Designing a helical minibinder for a bacterial DUF3168 protein

The target is a bacterial protein containing a DUF3168 domain, and its sequence may cover only one domain of that protein.

Target sequence: MTLLTDIANRLQADGHGITGTTLFIGRMPDSPDDCIAVYEYTGQAPLFTHDDTAPHIERPRFQIKVRNTSYATGRAAVESIYTGLAAIRNTTLTSAKYLWIMPLQQPFYLRRDDSERVEFAVNFECMKALSS

Its binding site combines strands and loops. The strands present a largely hydrophobic surface of L99, W100, M102, M127 and A129, with the charged K97 and E125. The loops contribute L47, F48, T53, P55, H56, I57, R59, R89 and N90. The binder has 74 residues and meets this site with two helices.

Starting design: SIEKDMRKIYIPMLKILLSLSKLSDKAEKKAKKDKKKKKDLEKIAKKILEMMDSLMPAIFEAEAILEILSKINQ

Predicted complex (target, then binder):
Amino acid sequence: MTLLTDIANRLQADGHGITGTTLFIGRMPDSPDDCIAVYEYTGQAPLFTHDDTAPHIERPRFQIKVRNTSYATGRAAVESIYTGLAAIRNTTLTSAKYLWIMPLQQPFYLRRDDSERVEFAVNFECMKALSS
Amino acid sequence: SIEKDMRKIYIPMLKILLSLSKLSDKAEKKAKKDKKKKKDLEKIAKKILEMMDSLMPAIFEAEAILEILSKINQ
Repeated sequence: MTLLTDIANRLQADGHGITGTTLFIGRMPDSPDDCIAVYEYTGQAPLFTHDDTAPHIERPRFQIKVRNTSYATGRAAVESIYTGLAAIRNTTLTSAKYLWIMPLQQPFYLRRDDSERVEFAVNFECMKALSS
Repeated sequence: SIEKDMRKIYIPMLKILLSLSKLSDKAEKKAKKDKKKKKDLEKIAKKILEMMDSLMPAIFEAEAILEILSKINQ
């Protein structure tokens, strides 16, 4: 929830989209054809991180999907997002300090849909410090 | 146990990471207030970020070790 808002705000600030118009949280509507969505990534967390008593560090994961009618444009967009987010170090985003944002893999082609739009994805894990 | 001892190493590494984060922020804040020392303080903040970058691989390896140990103990 706050994670996805932090990431969406950063993506908008970096010029990748406008939340509610071309950039969406938790969904990818059928329109517009060219858009970006941010999702919670539900893969299993390492077992020890939720048992760890280390104070004030969380390890959330998220996914970015890019849809575009142009393969080249979509590829360039997901690569630009990858580069920008992977460079985040010790940065306060909207709700929290992000010590590190790490991609889990290189951006990858996901599919071509029935309307001949291509989708790309990239997954990230954060080191998020919470103020308490 | 090996897992318990590894956690005793891992947890301080995370605490060091947080301390480096706060120290880098402090150096940047001081750099904004002190024109005469601005360049030196910005260099210090950058070096601290480089220390954090260097520490991250060790943290990830420690986490990999703990994951293996967790599976062995299941």

All structures and binding changes here are computed predictions, not observations. Each variant is built on the current lead, the best design so far, and compared with it. Mutations are always in the binder.

Variant 1. L17→W + M56→Y + L66→Y enlarges residues that rest against the target's L99, W100 and M127, and F48, respectively. Relative to the starting design, predicted binding deteriorates sharply. The model finds no reliable placement for the binder. The aromatic rings may crowd the interface, but none can be blamed individually.

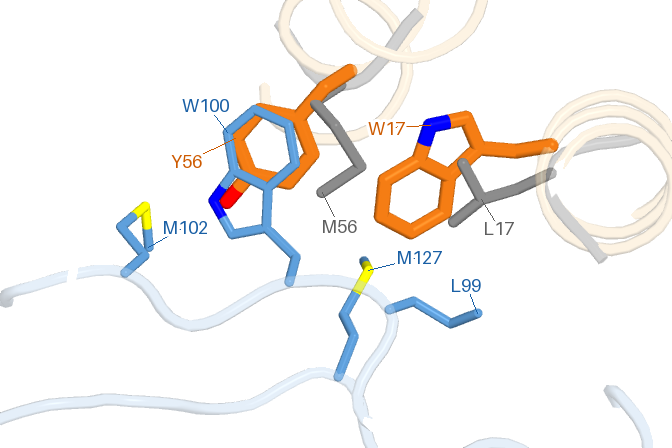
L17→W and M56→Y, overlaid on the starting pose near target L99, W100 and M127, with old side chains gray, new ones orange and target residues blue. Each close-up shows one of several predicted models, with close polar atoms joined by dashes; only those that persist from model to model count as bonds in the text.

Variant 2. L14→M + S21→V + D25→E alters helix 1, where L14 touches target I57, S21 and D25 hydrogen-bond to target N90, and D25 forms a salt bridge with target K97. Following these mutations, the modelled complex is far less stable. Again, the binder's position is uncertain. Valine lacks serine's hydroxyl and glutamate is longer than aspartate, so disruption around N90 is one plausible cause.

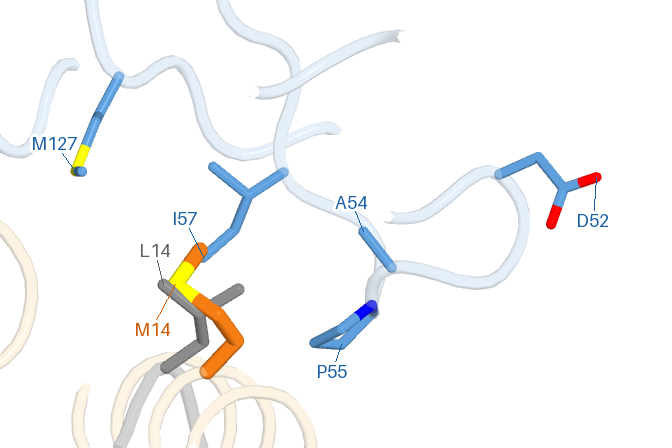
L14→M beside target P55, I57 and M127.

Variant 3. R7→I + D25→F + S70→E replaces R7, which lies against target F48, the polar D25, and S70, which has no lasting contact. Predicted affinity goes down. I7 and E70 make no regular contact, while F25 leans on target N90, T91 and K97. A phenyl ring cannot supply aspartate's hydrogen bond or salt bridge, which may contribute to the loss.

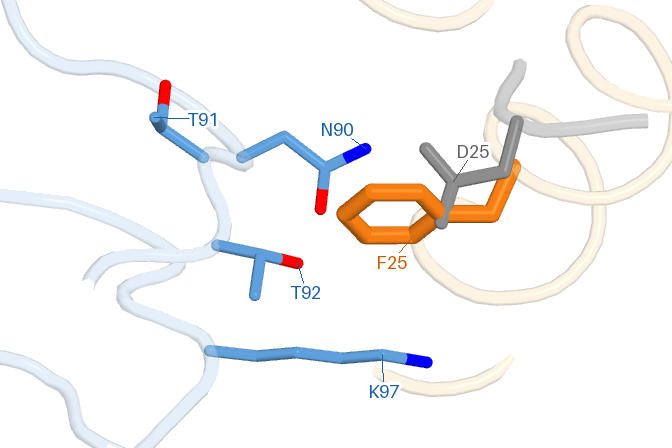
D25→F beside target N90, T91 and K97.

Variant 4. M56→W + E63→K + E67→K changes helix 2, where M56 meets target W100 and M127, E63 pairs with target R59, and E67 touches target F48. Against the current lead, computed binding deteriorates. W56 adds contact with target L99, but K63 only grazes the target and K67 lets go. The binder shifts, and its L14 and F60 change partners. The charge reversal near R59 is a suspect, though the bulky tryptophan could also contribute.

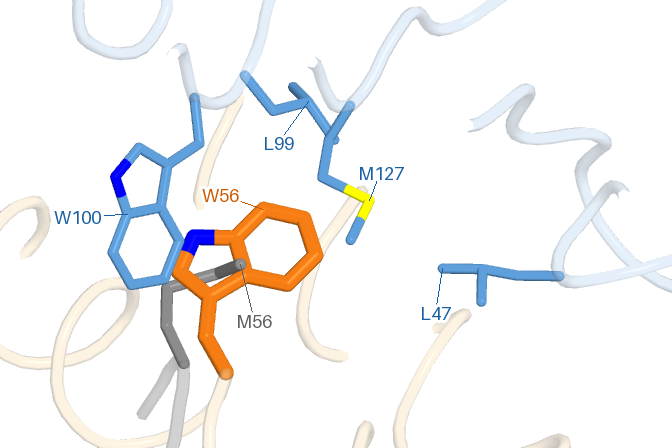
M56→W among target L47, L99, W100 and M127.

Variant 5. P12→A replaces a helix 1 residue with no persistent target contact. With this mutation, the modelled complex is more stable, and the variant becomes the current lead. A12 does not engage the target either, so contacts do not explain the gain. Proline lacks the backbone NH used in helical hydrogen bonding, and alanine probably steadies the helix that presents neighbouring interface residues.

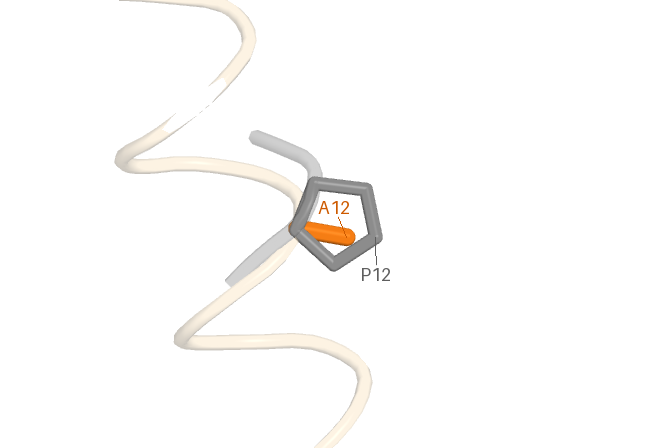
P12→A, with no target residue near enough to draw.

Variant 6. E63→K on its own reverses the charge of the residue paired with target R59. Predicted affinity goes down steeply. K63 merely brushes target L47, the salt bridge is gone, and binder Y10 loses target F48. The likely reason is that an attraction to arginine has been exchanged for a repulsion.

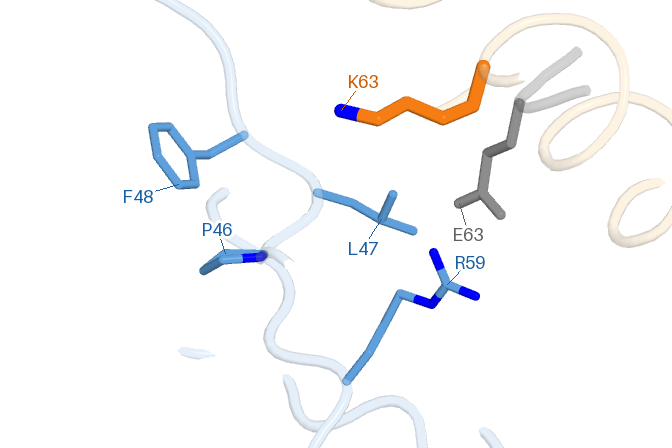
E63→K near target L47, F48 and R59.

Variant 7. K15→I + L49→F + M56→L changes residues touching target P55, N90, and W100 and M127, respectively. Compared with the current lead, predicted binding deteriorates greatly. I15 keeps P55 and F49 adds R89, but L56 no longer reaches M127, and binder S21 loses its backbone hydrogen bond with N90. The larger F49 may disturb that loop, although its effect is not separated from the others.

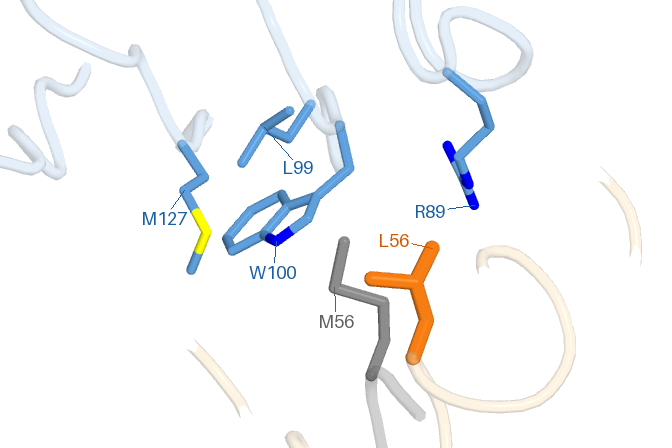
M56→L near target L99, W100 and M127.

Variant 8. S24→A removes a hydroxyl from a residue that only skims target N90. Afterwards, the modelled complex is about equally stable, and the current lead is retained. A24 makes the same glancing contact, suggesting that this hydroxyl contributes little.

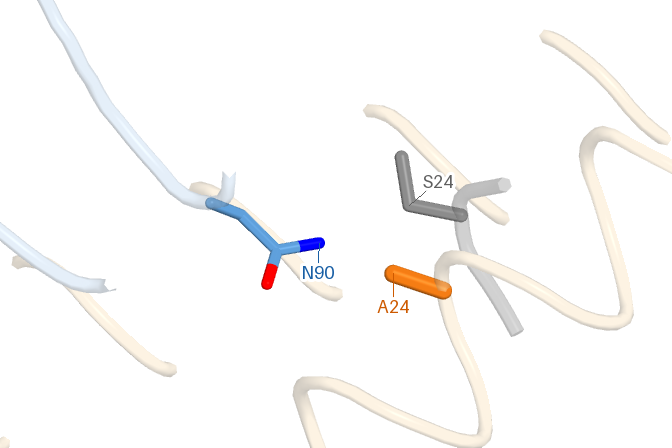
S24→A beside target N90.

Variant 9. E63→A removes the charge that pairs with target R59. Predicted affinity goes down. A63 has only faint contact with target L47 and R59, binder Y10 moves from F48 to L47, and binder I59 picks up M127. Deleting the charge costs less than reversing it, which fits a useful salt bridge whose loss is compounded by repulsion when lysine is present.

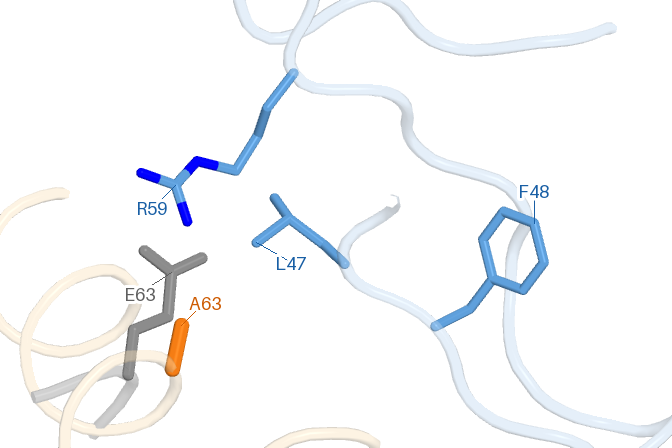
E63→A near target L47, F48 and R59.

Variant 10. R7→Y replaces an arginine that, in the current lead, touches target H50. Computed binding persists essentially unchanged, so the mutation is not kept. Y7 lies against target F48 and hydrogen-bonds to D51, while binder I11 gains P55. The new contacts may simply offset what arginine provided.

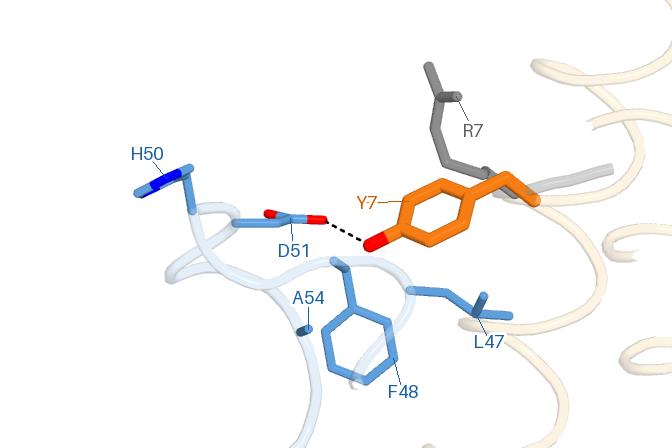
R7→Y near target F48, H50 and D51.

Variant 11. Y10→F + F60→E + E63→N changes the partners of target F48, M102 and R59, respectively. Following these mutations, the modelled complex is less stable. F10 moves to target L47, N63 makes only marginal contact, and binder L14 loses P55 and I57. E60 takes over the salt bridge with R59 but sits close to the target's negative E125. Repulsion there and the missing aromatic ring may both count against it.

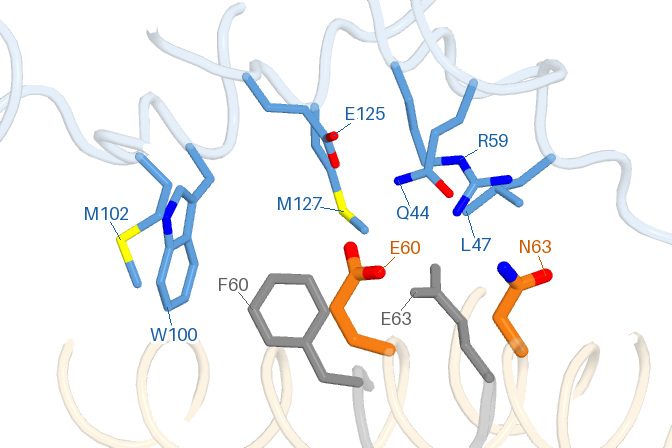
F60→E and E63→N near target R59, M102, E125 and M127.

Variant 12. M51→I changes a helix 2 residue with no sustained target contact. Predicted affinity stays about the same, and the current lead stands. I51 also stays off the target. Binder Y10 loses F48, which suggests that this contact is dispensable.

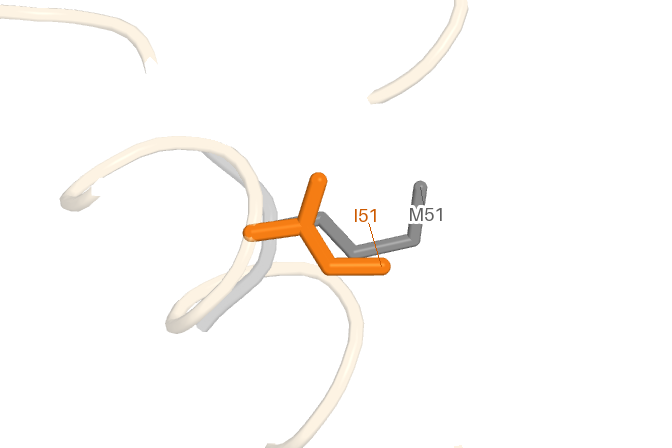
M51→I, with no target residue close enough to show.

Variant 13. Y10→H + M56→R + F60→Y replaces residues touching target F48, W100 and M127, and M102, respectively. Relative to the current lead, predicted binding improves, and all three mutations are carried forward. H10 just grazes target L47, R56 lies against W100 and M102, and Y60 keeps M102 while hydrogen-bonding to W100. Binder K15 also gains a hydrogen bond to the backbone of target T53. Arginine's long, flat-ended side chain can lie along a tryptophan ring, and tyrosine adds a hydroxyl without giving up aromatic packing. Either could help, but neither is tested alone.

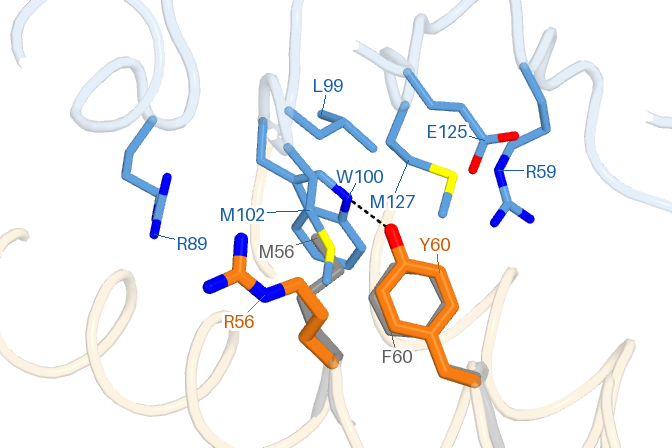
M56→R and F60→Y around target W100 and M102.

Variant 14. K15→N + L17→A + L41→N changes K15, which touches target T53 and P55, L17, which meets target L99 and W100, and L41, which is off the interface. With these mutations, the modelled complex is more stable, giving a new current lead. N15 keeps P55 and the hydrogen bond to the T53 backbone, A17 only skims L99, and N41 stays clear. Binder I11, L14 and L18 gain target P55, M127 and H56, respectively. Smaller side chains may let helix 1 settle more snugly, though the credit belongs to the set.

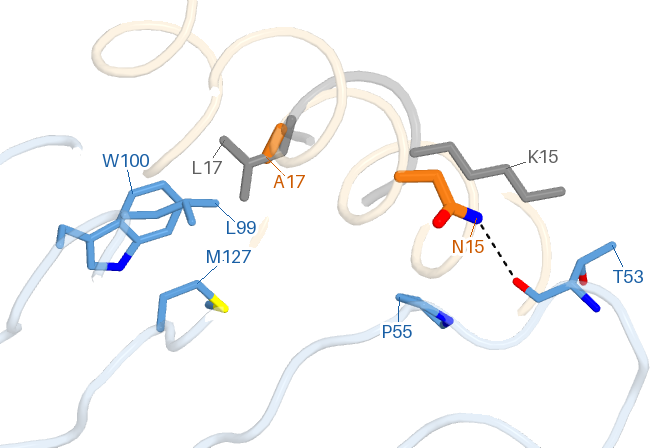
K15→N and L17→A near target T53, P55, L99 and W100.

Variant 15. I11→N + M13→L + S70→H replaces I11, which touches target F48 and P55, and two residues without regular contacts. Predicted affinity stays roughly the same, and the mutations are not adopted. N11 keeps P55 but loses F48, while L13 and H70 remain unengaged. Contact with F48 again appears to matter little.

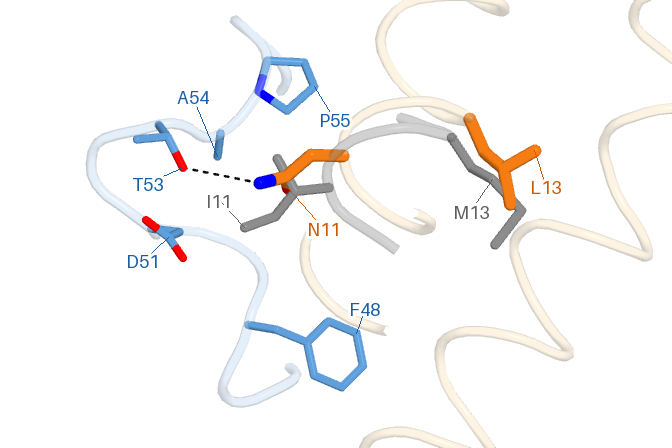
I11→N and M13→L, with target F48, T53 and P55.

Variant 16. S70→H alone changes a residue near the binder's C-terminus that has no stable target contact. Against the current lead, computed binding is about unchanged, so serine stays. H70 finds no partner either, which probably explains the indifference.

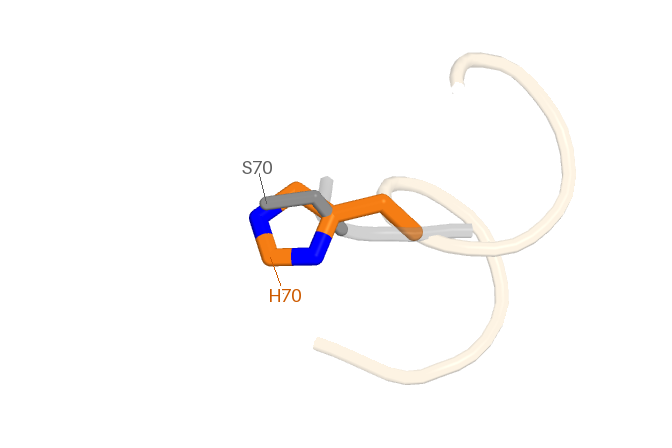
S70→H, with no target residue within drawing range.

The best design is variant 14, carrying Y10→H + P12→A + K15→N + L17→A + L41→N + M56→R + F60→Y. Its predicted binding is far better than the starting design's, and its interface is modelled with confidence.

Final design: SIEKDMRKIHIAMLNIALSLSKLSDKAEKKAKKDKKKKKDNEKIAKKILEMMDSLRPAIYEAEAILEILSKINQ

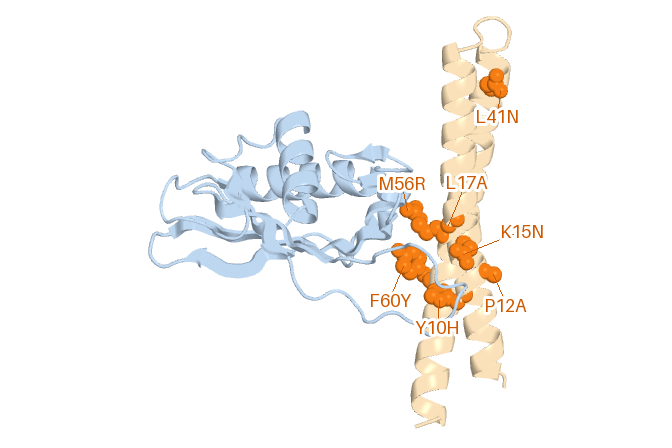
The final complex, with the target pale blue, the binder pale orange and side chains that differ from the start as orange spheres.

For this target, the predictions favor a hydrophobic centre with polar anchors around it. On binder helix 1, the aliphatic L14 and L18 together cover target P55, I57, L99, M127 and A129. Short polar residues flank them: N15 bonds to the T53 backbone, S21 and D25 bond to N90, and D25 pairs with K97. Position 12 does better with alanine than proline, and a small residue at 17 is part of a favorable set.

On helix 2, the predictions favor surrounding target W100 with the hydrophobic M52 and I59, the long R56 and the aromatic, hydrogen-bonding Y60. Binder D53 pairs with target R89, although R56 brings a like charge near that arginine. The clearest single requirement is an acidic residue at 63, facing target R59.

The changes to avoid are neutralizing or reversing that charge and placing proline at 12. With less certainty, because the evidence comes from combined mutations, the predictions also disfavor disturbing the bonds to N90, placing an acid near target E125, and putting bulky aromatics at binder positions 17 and 56. The substitutions tried singly at binder positions 7, 24, 51 and 70 make little predicted difference.